Side-chain requirements of a minibinder directed at HldE

The target is the bifunctional protein HldE from an uncultured archaeon, possibly a single domain of it: MQKKVKMININQDNYKSNNIFSIEEVLPILKKLRNQGKKIGLCTGSFDLLHPGHITHLDSAKRMCDILVVGLAKDCFSKNKNLGSGRPIYSQELRAFMVSKLKSVDYVFFDDGKPEIIMTIKPDVYFKGKDYFDETNPNIIAQKKMMESLGGKMIFTQDEKLSTTDIIKHIKEDIQQ

The starting design is a minibinder of 66 residues: SRLIEILREAGREMLAEVRRLGPNTPEAEAERIFKELLRERGVDPEIIESADDYVRFWLENPDYFQ

Co-folded model of the target and the binder:
């Protein structure tokens, strides 16, 4: 009988960053940058247990836009995507802090997983990792339609397949056992 | 977020009202309805001003958000 790994939630003031915003706070910032002619890119994801695949994805995205905004999946949304796994390992505050310190990342906001986020942020480019390429997935279809209606692009970056799930599995199976 | 919930709720209400008005309802009328619904919910006027992309998407994809 296996215990679930408890989510690590160390809520300390030391894990703050000036580029983490609510959606409501980030929108006027993006409007101003867009009025200055800046190309806005959006990435979304959990970014749990930050690893090299996350870094290459975000670096690739930043090379294709002027301002990279990251929608960091809230804990409740990340839990729903990973039911029964014990994920996310880091709380949303810790995950946002880690991502916010990456050189390629200009702004971070908390994402509740609703597809309307694309129509709200209005990015010029929406980036997904190549492992999400699935023309039959209703969410991918909706995201493509939203980007098309905005006159923007959806791009799948060609990053490494490493995942947090694979790392945890490796630890459990090859290190602990 | 609260803003995303308000946008979704107002979109559903706007689609319901457009359905009652009929299939020839102009996009401008749907836009007026949606913006008033956002105003009633206290949405920031600058966000309301940029609502036309939401209206177009909702009208073109009425079943997506149900």
């Amino acid at each position: 009988m296996q215990k679930k790994v408890k989510m690590i939630n160390i809520n300390q003031d030391n894990y703050k960053s000036n580029n983490i915003f609510s959606i409501e706070e980030v929108l006027p910032i993006l409007k101003k940058l867009r009025n200055q002619g800046k190309k806005i890119g959006l990435c979304t994801g959990s970014f749990d247990l930050l690893h090299p695949g996350h870094i290459t994805h975000l670096d690739s995205a930043k090379r294709m836009c002027d301002i990279l905004v990251v929608g960091l999946a809230k804990d409740c949304f990340s839990k729903n995507k990973n039911l029964g796994s014990g994920r996310p390992i880091y709380s949303q505050e810790l995950r946002a802090f880690m991502v916010s310190k990456l050189k390629s990342v200009d702004y971070v906001f908390f994402d509740d997983g609703k597809p309307e986020i694309i129509m709200t942020i209005k990015p010029d480019v929406y980036f997904k990792g190549k492992d999400y390429f699935d023309e039959t997935n209703p969410n991918i279809i909706a995201q493509k339609k939203m980007m098309e209606s905005l006159g923007g692009k959806m791009i799948f970056t060609q990053d490494e397949k490493l995942s947090t799930t694979d790392i945890i599995k490796h630890i459990k199976e090859d290190i602990q056992q | 977020s609260r803003l995303i919930e308000i946008l979704r709720e107002a979109g559903r209400e706007m689609l319901a009202e457009v359905r009652r008005l009929g299939p020839n309802t102009p996009e401008a009328e749907a836009e007026r309805i949606f913006k008033e619904l956002l105003r009633e919910r206290g949405v920031d006027p600058e966000i309301i001003e940029s609502a036309d992309d939401y209206v177009r998407f909702w009208l073109e994809n009425p079943d997506y958000f149900q």

The site on the target is largely helical. It includes Glu24, Leu27, Lys31 and Arg34, a stretch from Pro115 to Thr120, and a patch formed by Ala142, Lys145, Met146 and Leu150. Asp112, Lys114 and Lys122 lie in adjoining loops. The binder approaches with its first and third helices and nearby loops. All structures and effects described here come from computation, and none has been measured experimentally. Each variant is made from, and compared with, the best design so far, called the parent.

1. Introduced into the starting design, D53L is predicted to impair binding. In the parent, Asp53 of the binder's third helix forms a salt bridge with the target's Lys122 and lies against Leu150. Leucine cannot pair with a charge, which may explain the decline, but the variant yields no reliable model in which to check this.

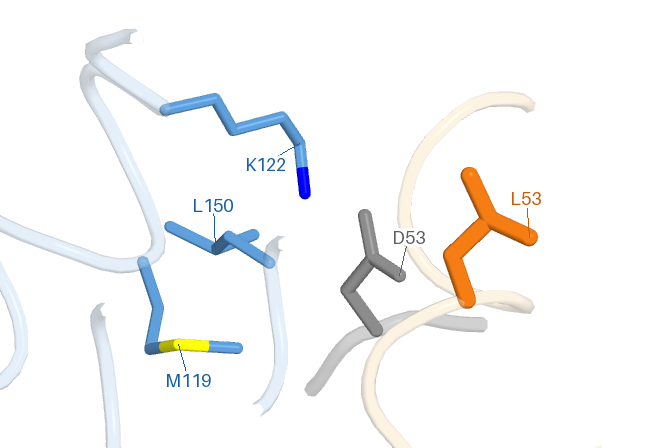
D53L overlaid on the parent's pose near target Met119, Lys122 and Leu150, with the old side chain gray, the new one orange and target residues blue. Here and below, any dashes link polar atoms that lie close in one sampled model; the text goes by what most predictions agree on, which may be fewer bonds.

2. With D53L+W58V, the binder's predicted hold on the target loosens. Besides removing the same carboxylate, this variant replaces Trp58, which rests on the target's Glu116, with a much smaller side chain. Its placement is again uncertain, and since D53L is unfavorable alone, the effect of valine remains unclear.

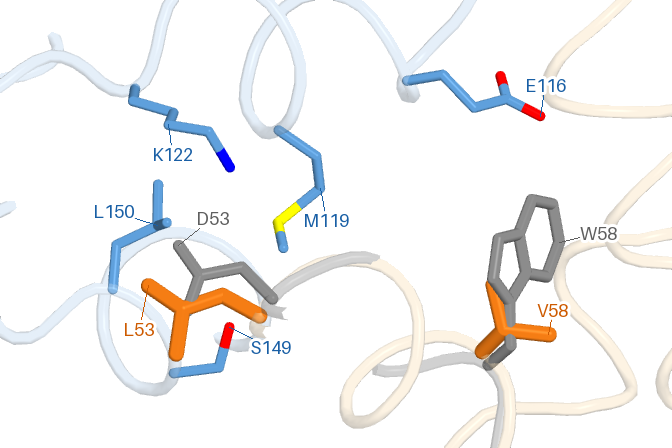
D53L+W58V overlaid on the parent's pose, with target Glu116, Met119, Lys122 and Leu150.

3. The Y54M+W58Y variant is predicted to perform far better than the parent. In the third helix, Tyr54 contacts the target's Met119 and hydrogen bonds to Thr120, whereas Met54 gives up Thr120 and lies against Glu116 and Met119. Tyr58 keeps the tryptophan's contact with Glu116 and adds a hydrogen bond to it. A flexible nonpolar chain beside a hydroxyl-bearing ring plausibly fits this helix better, although the two contributions cannot be separated. Both substitutions are carried forward.

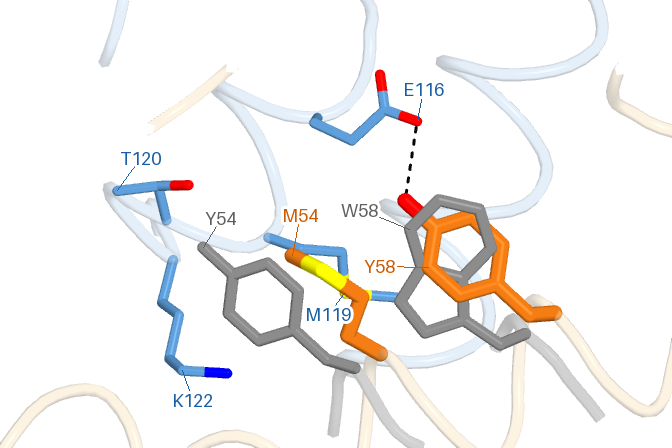
Y54M+W58Y beside target Glu116, Met119, Thr120 and Lys122.

4. Relative to the new parent, the binder carrying D53L+D63G shows a loss of predicted affinity. Leu53 still touches the target's Met119 but lacks the aspartate's salt bridge to Lys122 and its contact with Leu150. The binder's Phe57 also leaves Met119. Loop position 63 makes no lasting contact in either form, so suspicion falls mainly on D53L.

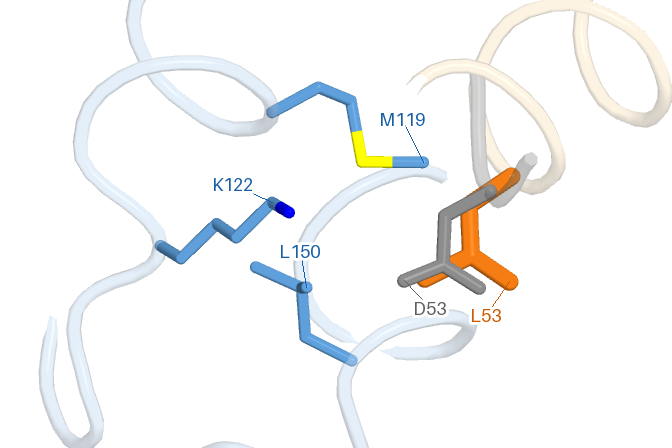
The D53L substitution with target Met119, Lys122 and Leu150.

5. Placed in the parent, D53N severely impairs modelled binding, and no dependable pose emerges. Asparagine has nearly the shape of aspartate but no charge. Together with the leucine variants, this suggests that the negative charge near the target's Lys122 matters in this parent, and that polarity alone cannot replace it.

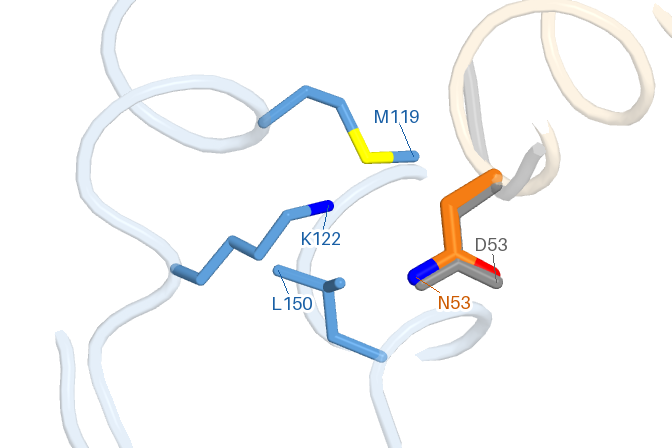
D53N overlaid on the parent's pose near target Met119, Lys122 and Leu150.

6. With I48L, the binder's hold is predicted to tighten. Ile48, in the loop before the third helix, has no stable partner, whereas Leu48 reaches the target's Thr120, perhaps because its branch point lies farther from the backbone. The binder's Ile4 also meets Thr120, and Glu49 contacts Lys31 and forms a salt bridge with Arg34 of the target. In exchange, binder Glu46 loses its salt bridge to Lys31, and Ser50 and Asp53 lose their bonds to Lys122. The gain thus seems to involve a resettling of the whole loop. I48L joins the parent.

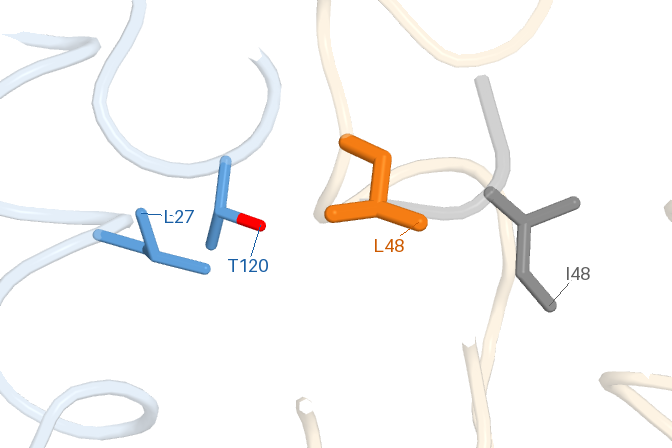
I48L near target Leu27 and Thr120, with the earlier binder overlaid on the new pose.

7. The D63G variant is predicted to perform on par with the parent, which is retained. Neither residue at this loop position engages the target persistently. The result supports the inference that D53L caused the decline in variant 4.

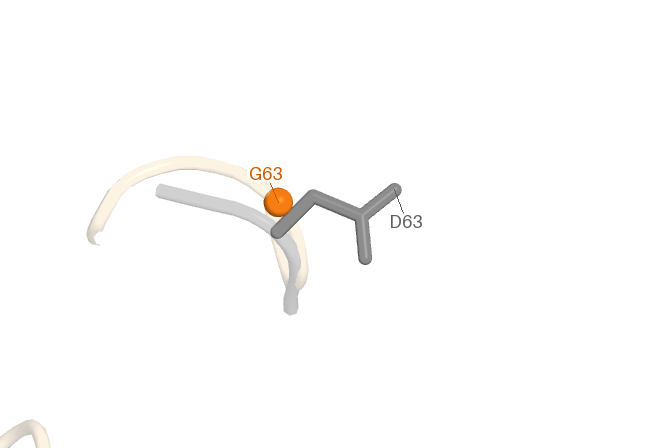
D63G, with no target residue near enough to be drawn.

8. The binder carrying F57H shows a large loss of computed affinity. Phe57, in the third helix, lies against the target's Ala142, Lys145 and Met146. Histidine is smaller and more polar, and probably suits the methyl group, lysine stem and methionine of this patch poorly. The variant cannot be positioned with confidence, so this reading rests on the parent's contacts.

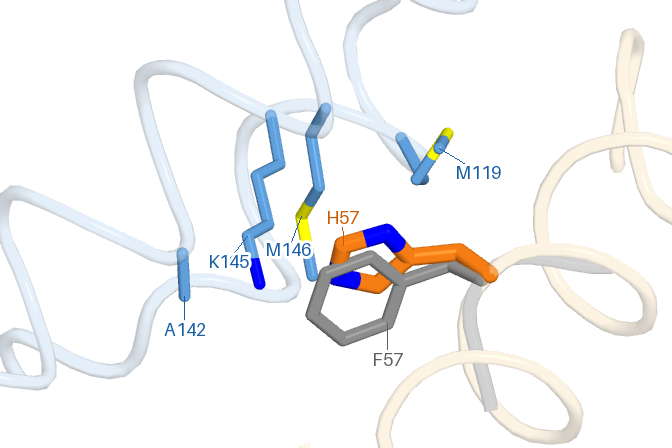
F57H overlaid on the parent's pose, with target Met119, Ala142, Lys145 and Met146.

9. Substituted into the parent, R8H is expected to weaken binding sharply. Arg8, in the first helix, touches the target's Lys114 and Glu116 and forms a salt bridge with the latter. His8 keeps both contacts but offers only a hydrogen bond, while the binder's Leu48 and Ser50 stop packing against Thr120 and Met119. The salt bridge apparently outweighs any repulsion between arginine and Lys114.

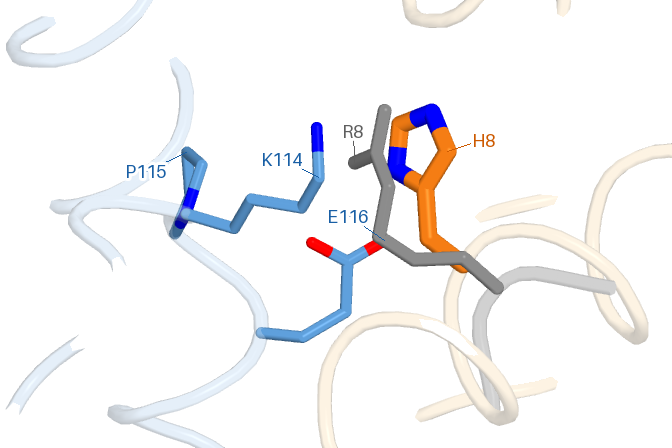
R8H beside target Lys114, Pro115 and Glu116.

10. With L48V, the predicted hold loosens greatly. Val48 no longer reaches the target's Thr120, and the changes seen in variant 6 are reversed: binder Ile4 leaves Thr120, Glu49 leaves Lys31 and Arg34, and the older bonds to Lys31 and Lys122 return. Valine, like isoleucine, branches next to the backbone, which suggests that leucine's shape matters beyond its hydrophobicity.

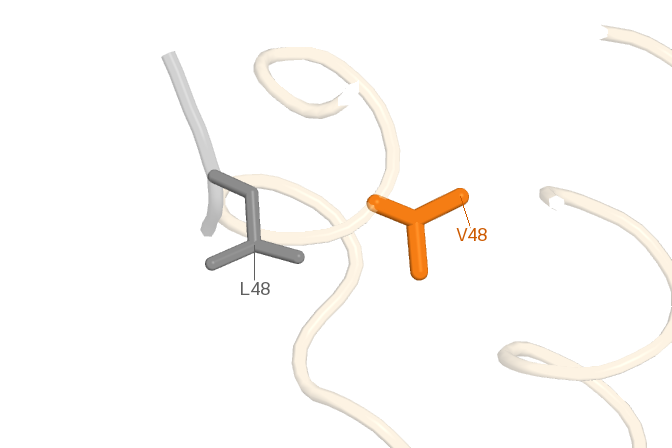
L48V with the parent overlaid on the new pose and no target residue close enough to be drawn.

11. The M54W+N61T variant is predicted to perform far worse than the parent. Trp54 extends the methionine's contact with the target's Met119 to Glu116 and Thr120, while binder Leu48 loses Thr120 and Ser50 loses Met119. In the loop after the third helix, Thr61 touches the target's Lys145 but lacks the hydrogen bond made by Asn61. Crowding by the indole, the missing bond, or both could be responsible.

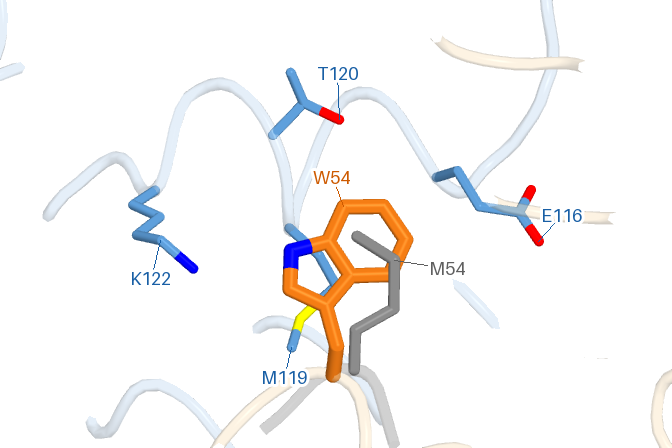
The M54W substitution with target Glu116, Met119, Thr120 and Lys122.

12. Compared with the parent, the binder carrying R8L+E49Q shows a steep fall in predicted affinity and has no trustworthy pose. Each substitution removes a charge, that of Arg8 facing the target's Glu116 and that of Glu49 facing Arg34. The result agrees with the earlier sensitivity of position 8 but does not establish a separate cost for E49Q.

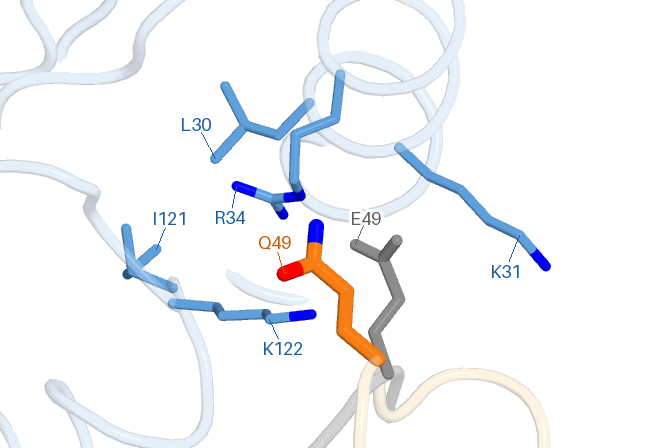
E49Q overlaid on the parent's pose, with target Lys31, Arg34 and Lys122.

13. Introduced into the parent, S50I strongly impairs predicted binding. The loop residue Ser50 sits against the target's Met119 and hydrogen bonds to its backbone. Ile50 has no hydroxyl and lies instead against Thr120 and Lys122, while binder Leu48 loses Thr120. A small polar side chain probably lets this loop approach in a way that a bulky one cannot.

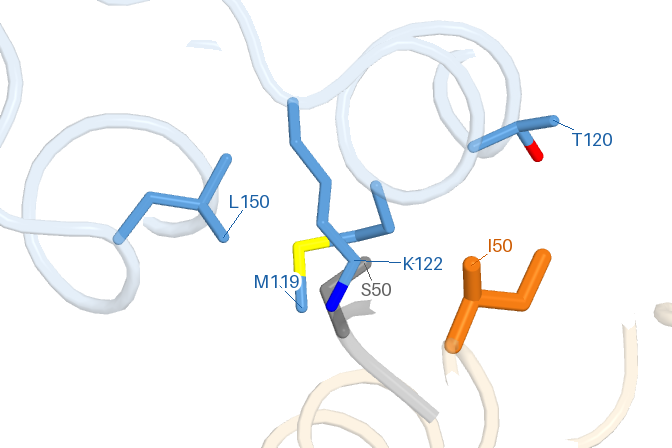
S50I near target Met119, Thr120, Lys122 and Leu150.

14. With T25S+M54F, the modelled hold is essentially unchanged, and the parent is kept. Loop position 25 has no regular contact with the target in either form. Phe54 touches the target's Glu116, Met119 and Thr120. Binder Leu48 and Ser50 lose their contacts with Thr120 and Met119, perhaps offset by renewed bonds from Ser50 and Asp53 to Lys122. These shifts closely resemble those of variant 11, so they do not by themselves explain that decline, and an aromatic ring at position 54 can be tolerated.

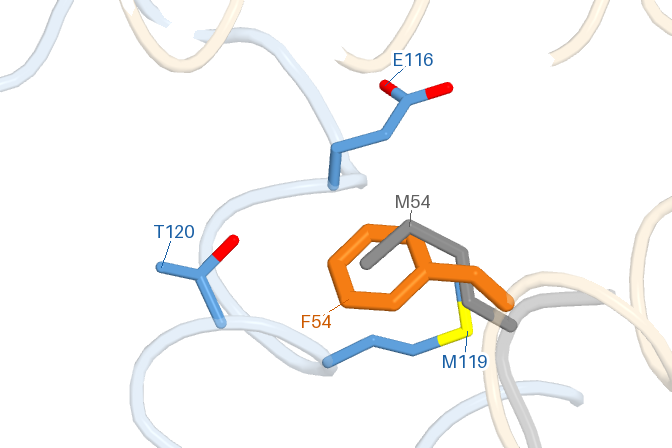
The M54F substitution with target Glu116, Met119 and Thr120.

15. The R2K+R8H variant is computed to perform far worse than the parent. Position 2, in the first helix, forms no sustained contact as arginine or lysine. His8 again exchanges the salt bridge to the target's Glu116 for a hydrogen bond, and binder Leu48, Ser50 and Tyr58 all lose packing contacts. Since R8H alone has a similar effect, it is the likely cause.

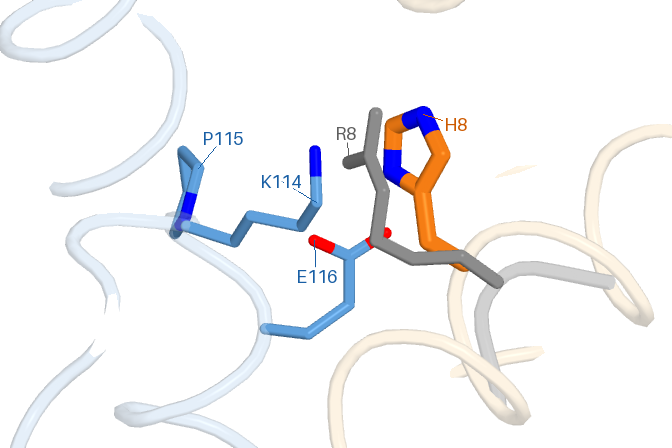
The R8H substitution with target Lys114, Pro115 and Glu116.

The best design overall is variant 6, which combines I48L+Y54M+W58Y. It has a confidently modelled interface and is predicted to bind far better than the starting design.

Its sequence is: SRLIEILREAGREMLAEVRRLGPNTPEAEAERIFKELLRERGVDPEILESADDMVRFYLENPDYFQ

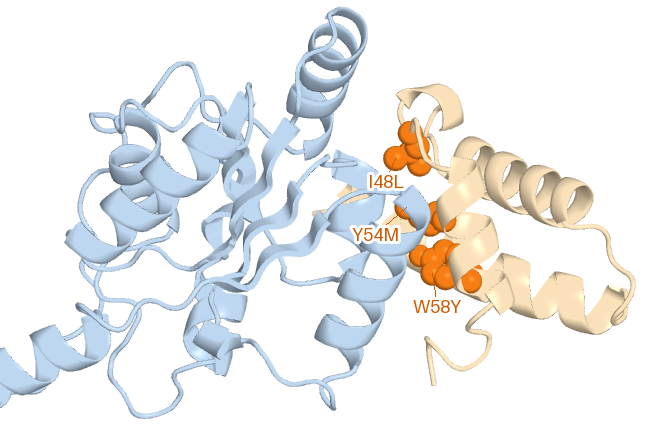
The final complex, with the target pale blue, the binder pale orange and the side chains that differ from the start as orange spheres.

For this target, the predictions favor nonpolar packing around Met119, Thr120 and Met146, bordered by complementary polar groups. The target's Glu116 is best met by a positively charged arginine at binder position 8, with Tyr58 supplying a further hydrogen bond. Position 57 favors a nonpolar ring over histidine, and position 48 favors leucine over isoleucine or valine. Position 50 is better small and able to hydrogen bond, while position 54 accepts methionine or phenylalanine.

The predictions also favor keeping Asp53, although its replacements were tested only before I48L, when it still paired with the target's Lys122. Support for binder Glu49 and Asn61, and against tryptophan at 54, is weaker because it comes from combined substitutions. Positions 25 and 63 appear tolerant of the changes tried. The main things to avoid are removing the charge at 8 or 53, adding bulk at 50, and introducing polarity at 57.